Client: Which surface of the target does this minibinder cover? The target is an HNH nuclease domain-containing protein from Cyanobacteriota.

Target sequence: METNSADNLARLYGELFVLLQQEEKLRQETERKLEKAKAVIDPRKQFNNWLKTNSGQTWKRKQFELQGSMCAACKTSLRFEDAVVHHVLPLKDFGSAANKPENFKLLHPGCNLAIGTKIVDF

Starting binder, 91 residues: SEIERGMRLVRIGVRRLRGRPGTAELLAAIIHQIAKVVRAHAARAAREGDHDERLLRFLVRILRLYQRWLEADEGEQRRIVEEMYRAVMNF

The predicted pose of the binder on its target:
Amino acid sequence: METNSADNLARLYGELFVLLQQEEKLRQETERKLEKAKAVIDPRKQFNNWLKTNSGQTWKRKQFELQGSMCAACKTSLRFEDAVVHHVLPLKDFGSAANKPENFKLLHPGCNLAIGTKIVDF
Amino acid sequence: SEIERGMRLVRIGVRRLRGRPGTAELLAAIIHQIAKVVRAHAARAAREGDHDERLLRFLVRILRLYQRWLEADEGEQRRIVEEMYRAVMNF
Repeated sequence: METNSADNLARLYGELFVLLQQEEKLRQETERKLEKAKAVIDPRKQFNNWLKTNSGQTWKRKQFELQGSMCAACKTSLRFEDAVVHHVLPLKDFGSAANKPENFKLLHPGCNLAIGTKIVDF
Repeated sequence: SEIERGMRLVRIGVRRLRGRPGTAELLAAIIHQIAKVVRAHAARAAREGDHDERLLRFLVRILRLYQRWLEADEGEQRRIVEEMYRAVMNF
């Protein structure tokens, strides 16, 4: 009989939805606390503003040296002036969690565009 | 597909969670991606009747590990992250 497979699926869906409901409740409370504590924080604006600072530029030069003056995607020569900062975990999906220096790589502008919607971990 | 993209984000996120001080923000964002994958799978299954039990079991395992992580001390949190990584790599 096929009833064991259907019973297993029903149990799994039930468990998932209970677990996800608990996670959603915690996420909503965190978002409310952030709203109370703040000016509106746009993750893209936050990143752009940080990159303009001395701290952001110091990070970019250090990262450029760590990458051996090369694009992380194609592994060929990259000029610092041309380097675009790429979020490996995208801002769209991860919001401010993506704005950590460990999530950033330097690419050619063309390589960055060629990645498009693909998710590449380098 | 939306499911495949979501699973790739989860895989990369969990891999990057290793080797960092316990970052609750990144882990919470990974779990949010899992919620999106569950919803995308449920919608596809409702349209097409195709249920991926192996995927569902994996997602339950990660969510259970997250619940344990929330109540764990720092040492156990690192062990739980390693369990999450192994689950991702074995999936």

Consultant: It covers a leucine-rich helical face, from about L9 to R27 of the target, and a patch of loops and short helices around target D93, F94 and I119. All structures and binding changes here are computed from modelled interfaces, not measured. Each trial is compared with the current lead, the best design so far.

Client: Binder I12, in helix 1, rests against target L89, I119 and D121. Is I to Y at position 12 an upgrade or a downgrade?

Consultant: A predicted downgrade. The variant has no reliable placement on the target, so its contacts are unknown. Tyrosine may be too bulky here.

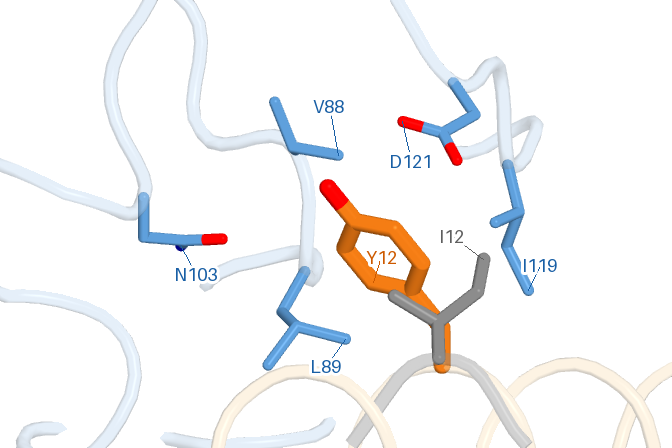
I to Y at position 12, old side chain gray and new orange, with target L89, I119 and D121 in blue. Here and below, any dashes link polar atoms that lie close in one sampled model; the text follows the consensus of the predictions, so the two can differ.

Client: Binder L9, also in helix 1, touches target P90, D93, F94 and I119. Your verdict on L to D at position 9: tighter, looser or the same?

Consultant: Looser, by prediction, with no trustworthy bound arrangement. Burying a carboxylate among nonpolar groups, beside the acidic target D93, is probably costly.

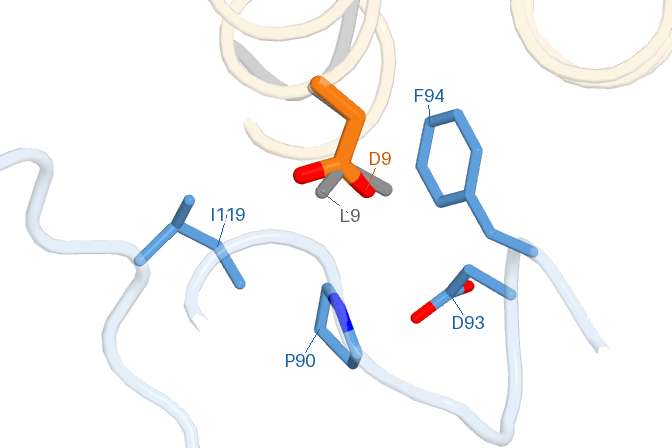
L to D at position 9, overlaid on the earlier design's pose, with target P90, D93, F94 and I119.

Client: In helix 3, binder E53 lies against target L9 and L12. Is binding preserved with E to D at position 53?

Consultant: Yes, essentially preserved in the model. The shorter aspartate only grazes both leucines, suggesting those contacts matter little. The current lead stays.

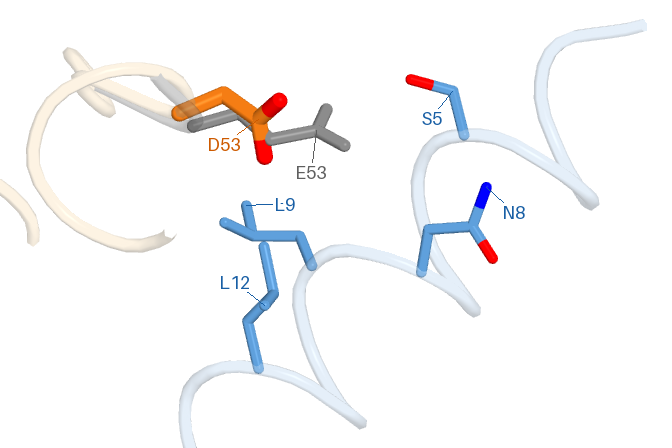
E to D at position 53, with target S5, N8, L9 and L12.

Client: Binder R5, in helix 1, forms a salt bridge with target D93 and leans on I119. Is R to L at position 5 a step up or down?

Consultant: A predicted step down, and the pose is uncertain. Leucine cannot pair with an acid, which may be the reason.

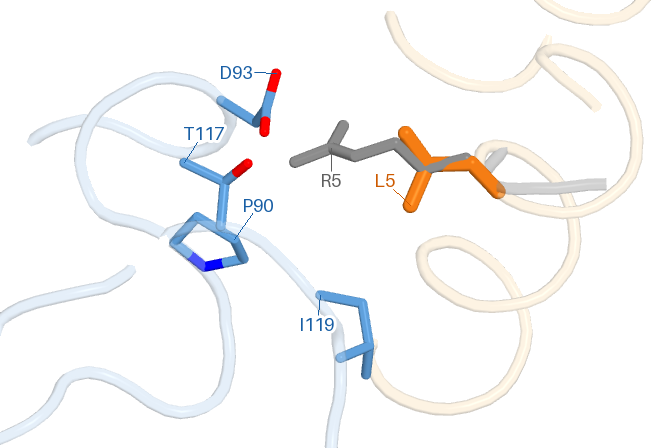
R to L at position 5, with target P90, D93, T117 and I119.

Client: Binder T23 sits in a loop, without steady target contact. Does T to D at position 23 tighten or loosen binding?

Consultant: It tightens predicted binding, and this variant becomes the current lead. The aspartate just brushes target K100, so charge attraction may help. Binder R16 also gains a hydrogen bond to target N103 while losing its salt bridge to D121, leaving the cause unclear.

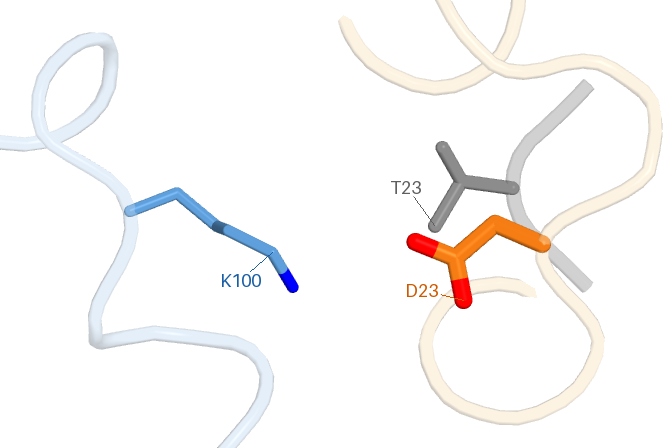
T to D at position 23, with target K100.

Client: Binder A28, in helix 2, has no lasting contact with the target. Does binding hold with A to R at position 28?

Consultant: It is predicted to stay about level. Arginine finds no steady partner either, and is not carried forward.

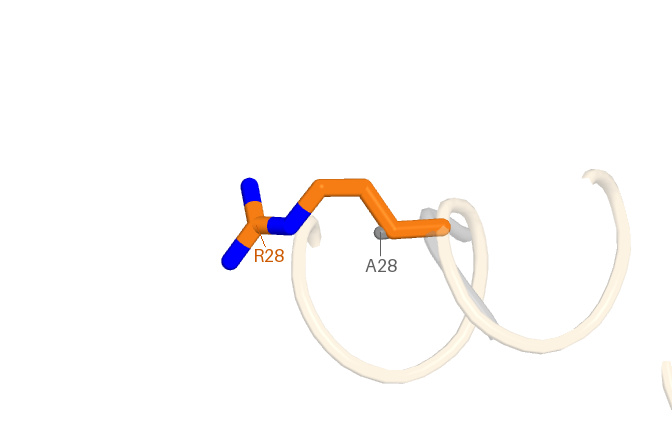
A to R at position 28, with no target residue close enough to draw.

Client: Binder L70, in helix 3, grazes target L26. Is L to V at position 70 an upgrade or a downgrade?

Consultant: Neither; a sideways move in the model. Valine loses that faint contact, apparently at little cost. The current lead keeps leucine.

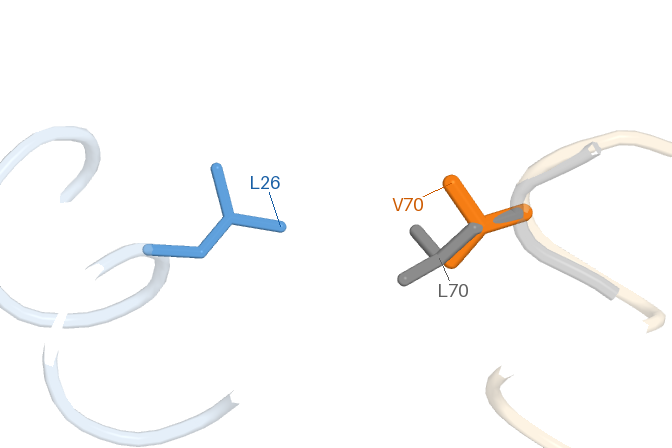
L to V at position 70, with target L26.

Client: Binder I12 now meets target V88, L89 and D121. What is the verdict on I to L at position 12?

Consultant: About the same computed binding, so isoleucine stays. Leucine reaches the same residues. The site seems to accept a midsized aliphatic side chain more readily than tyrosine's ring.

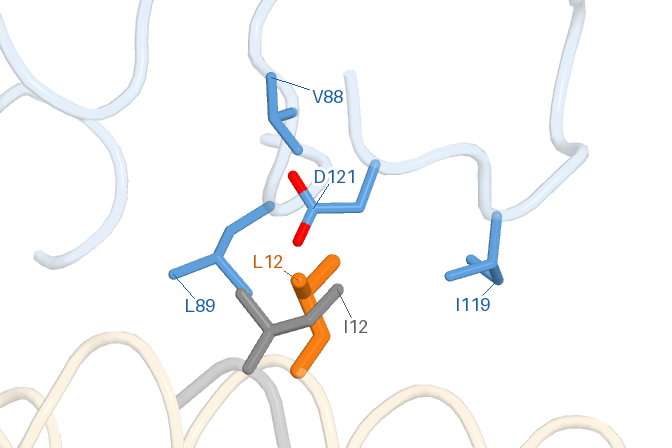
I to L at position 12, with target V88, L89, I119 and D121.

Client: In helix 2, binder V38 sits against target L16 and L20. Is binding preserved with V to A at position 38?

Consultant: Preserved and greatly improved, the prediction says, making this the current lead. Alanine still touches both leucines, while binder E25, I30 and H32 gain packing against target S96, F94 and R27, respectively. The smaller side chain may let the whole helix settle closer.

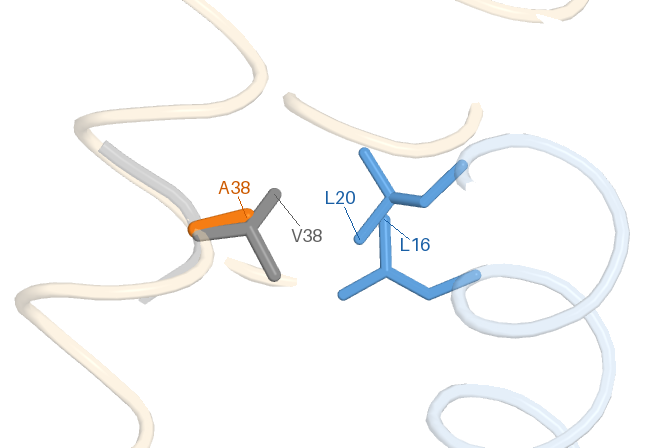
V to A at position 38, with target L16 and L20.

Client: Binder R5 still pairs with target D93 and touches I119. Is R to N at position 5 an upgrade or a downgrade?

Consultant: A computed downgrade. Asparagine keeps the contact with target I119 but loses the salt bridge, suggesting that polarity cannot replace arginine's charge and reach.

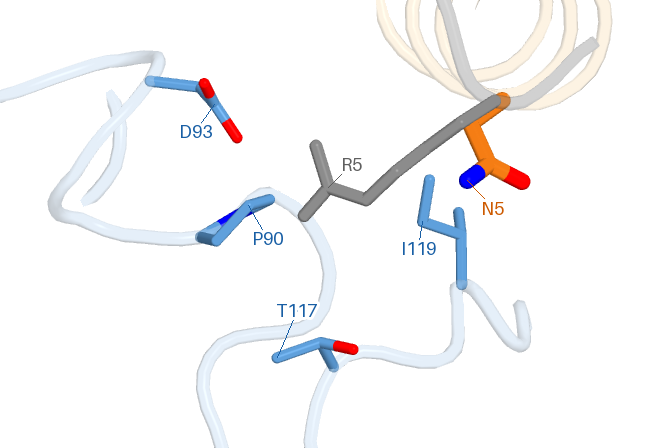
R to N at position 5, with target D93 and I119.

Client: Binder V60, in helix 3, contacts target E15 and L16. Tighter, looser or the same with V to R at position 60?

Consultant: Looser in the model, although arginine adds a salt bridge to target E15 and reaches L12. Binder I30 and E53 lose packing, so accommodating the long side chain may disturb the fit elsewhere.

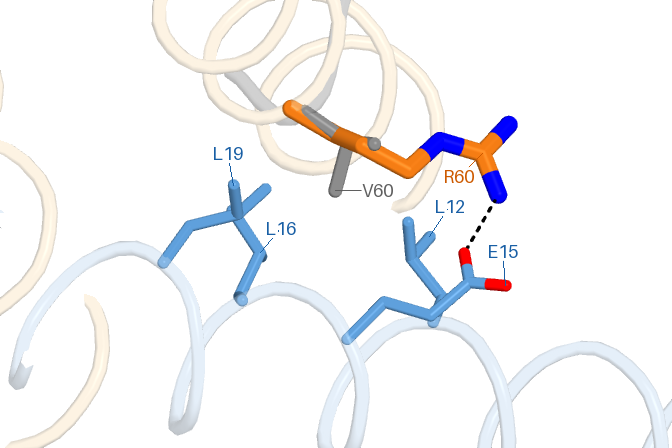
V to R at position 60, with target L12, E15, L16 and L19.

Client: A helical turn along, binder L63 rests on target L19 and L20. Is binding preserved with L to F at position 63?

Consultant: No, predicted binding is reduced. The ring additionally touches target L16 and E23, but binder I31 loses its contact with that glutamate. Extra bulk may crowd the neighboring helix.

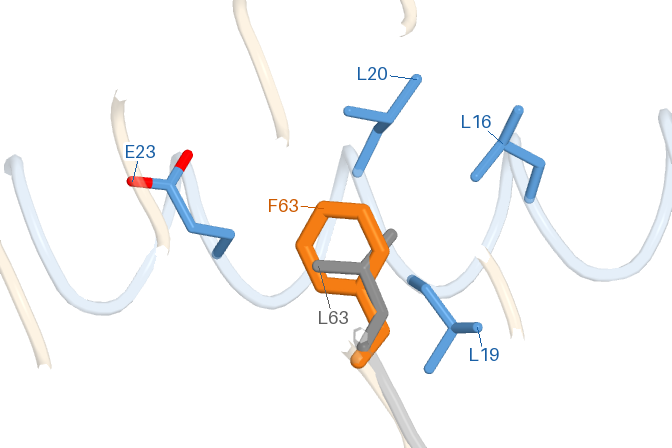
L to F at position 63, with target L16, L19, L20 and E23.

Client: Binder Q33, in helix 2, hydrogen-bonds to the backbone of target D93 and touches F94. Is Q to K at position 33 a step up or down?

Consultant: A predicted step up, and the substitution joins the current lead. Lysine makes a salt bridge with target D93, and binder R39 gains one with target E24. Better charge pairing plausibly outweighs the lost hydrogen bond.

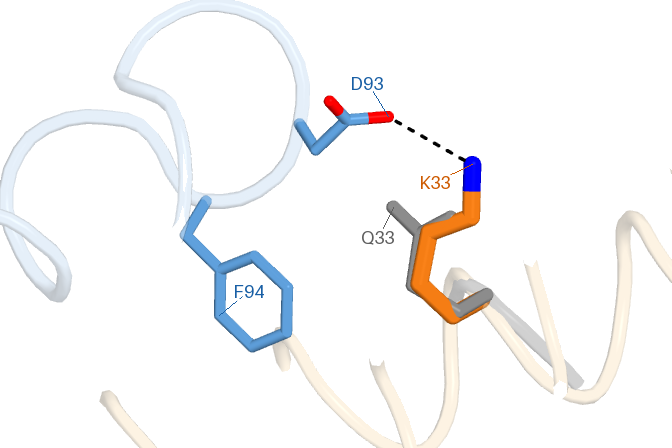
Q to K at position 33, with target D93 and F94.

Client: Binder R5 now shares target D93 with that lysine and still touches I119. Your verdict on R to V at position 5?

Consultant: Far looser, as modelled. Valine retains contact with target I119 but cannot form the salt bridge. As with leucine and asparagine, the missing charge is the likely cause, and binder K33 does not appear to compensate.

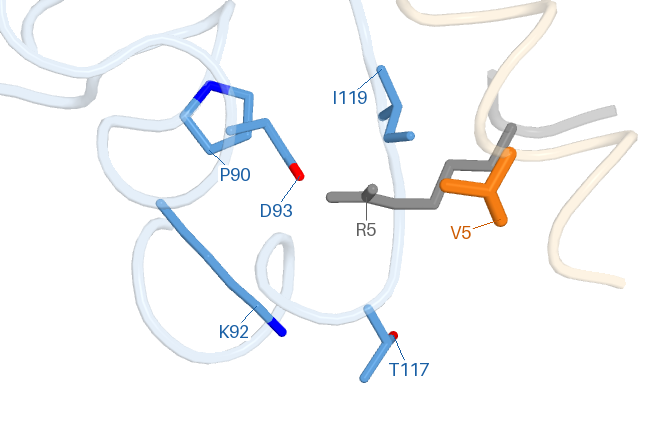
R to V at position 5, with target K92, D93 and I119.

Client: Binder L56, in helix 3, nestles against target L12 and Y13. Does binding hold with L to V at position 56?

Consultant: No, it is expected to weaken. Valine touches the same residues, so the contacts do not explain it. Its shorter reach or lower helix propensity might.

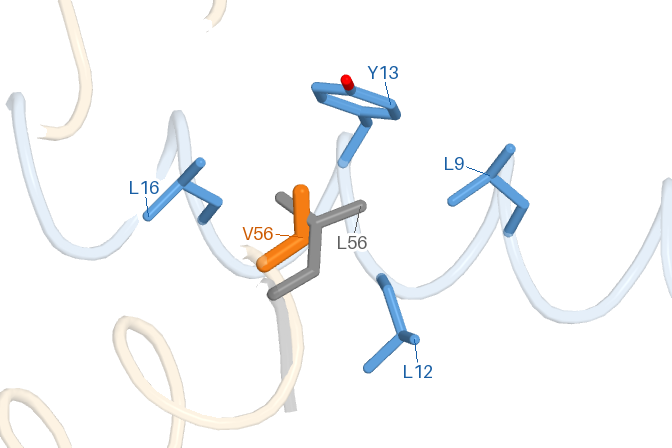
L to V at position 56, with target L9, L12, Y13 and L16.

Client: Binder H32, in helix 2, lies against target R27 and hydrogen-bonds to it. Is H to R at position 32 an upgrade or a downgrade?

Consultant: A large predicted downgrade. Arginine reaches target E31 for a salt bridge, but loses the hydrogen bond and puts positive charge beside target R27. Repulsion probably contributes, and salt bridges to target K100 and E24 also disappear.

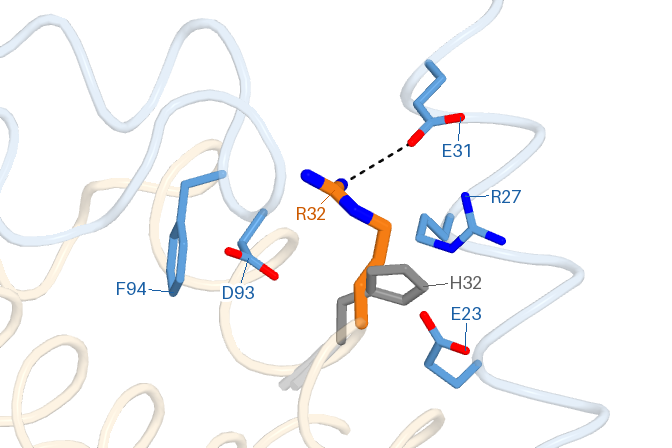
H to R at position 32, with target E23, R27 and E31.

Client: Binder R16, in helix 1, touches target E102, hydrogen-bonds to N103 and forms a salt bridge with D121. Tighter, looser or the same with R to Q at position 16?

Consultant: Tighter, by prediction, so this becomes the current lead. Glutamine gives up the salt bridge, keeps the bond to target N103 and adds contact with L89, while binder I12 picks up target V88. A shorter, neutral side chain may fit more snugly.

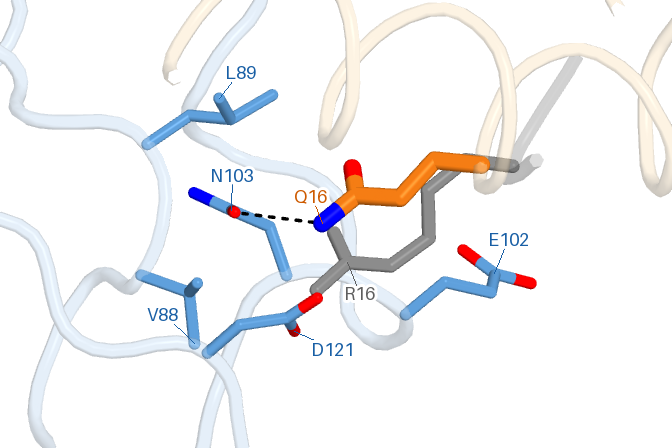
R to Q at position 16, with target V88, L89, E102, N103 and D121.

Client: Binder M84, in helix 4, makes no consistent target contact. Is binding preserved with M to I at position 84?

Consultant: Yes, essentially preserved in the model, probably because isoleucine also sits away from the target. Methionine stays.

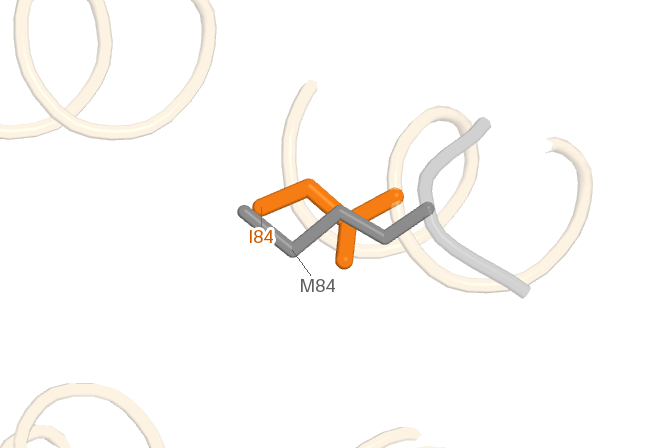
M to I at position 84, with no target residue near enough to show.

Client: Which design ranks highest overall?

Consultant: The one combining T to D at position 23, V to A at position 38, Q to K at position 33 and R to Q at position 16. Its predicted binding is far better than the starting design's, and its interface is modelled with confidence.

Its sequence: SEIERGMRLVRIGVRQLRGRPGDAELLAAIIHKIAKVARAHAARAAREGDHDERLLRFLVRILRLYQRWLEADEGEQRRIVEEMYRAVMNF

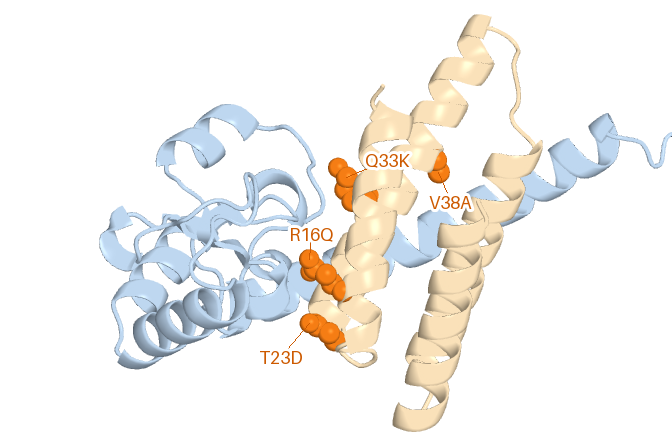
The whole final complex, target pale blue and binder pale orange, with side chains that differ from the start as orange spheres.

Client: So what does this target want from a binder?

Consultant: Around target D93 and F94, the predictions favor long, positive side chains on the binder, R5 and K33, alongside a nonpolar L9. Near target L89, they favor isoleucine or leucine at binder position 12, and glutamine at 16 to hydrogen-bond with target N103. Aspartate suits binder position 23, near target K100.

On the target's helical face, they favor closely fitted aliphatic side chains: a small alanine at binder position 38, valine at 60, and leucines at 56 and 63. Histidine at binder position 32 suits target R27. Binder positions 28, 53, 70 and 84 tolerate the substitutions tried, without gain.

The predictions argue against removing the binder's charge at position 5, burying an acid at 9, placing arginine at 32, shortening 56, or adding bulk at 12, 60 or 63. A new salt bridge alone does not ensure better predicted binding, so weigh it against what the rest of the interface loses.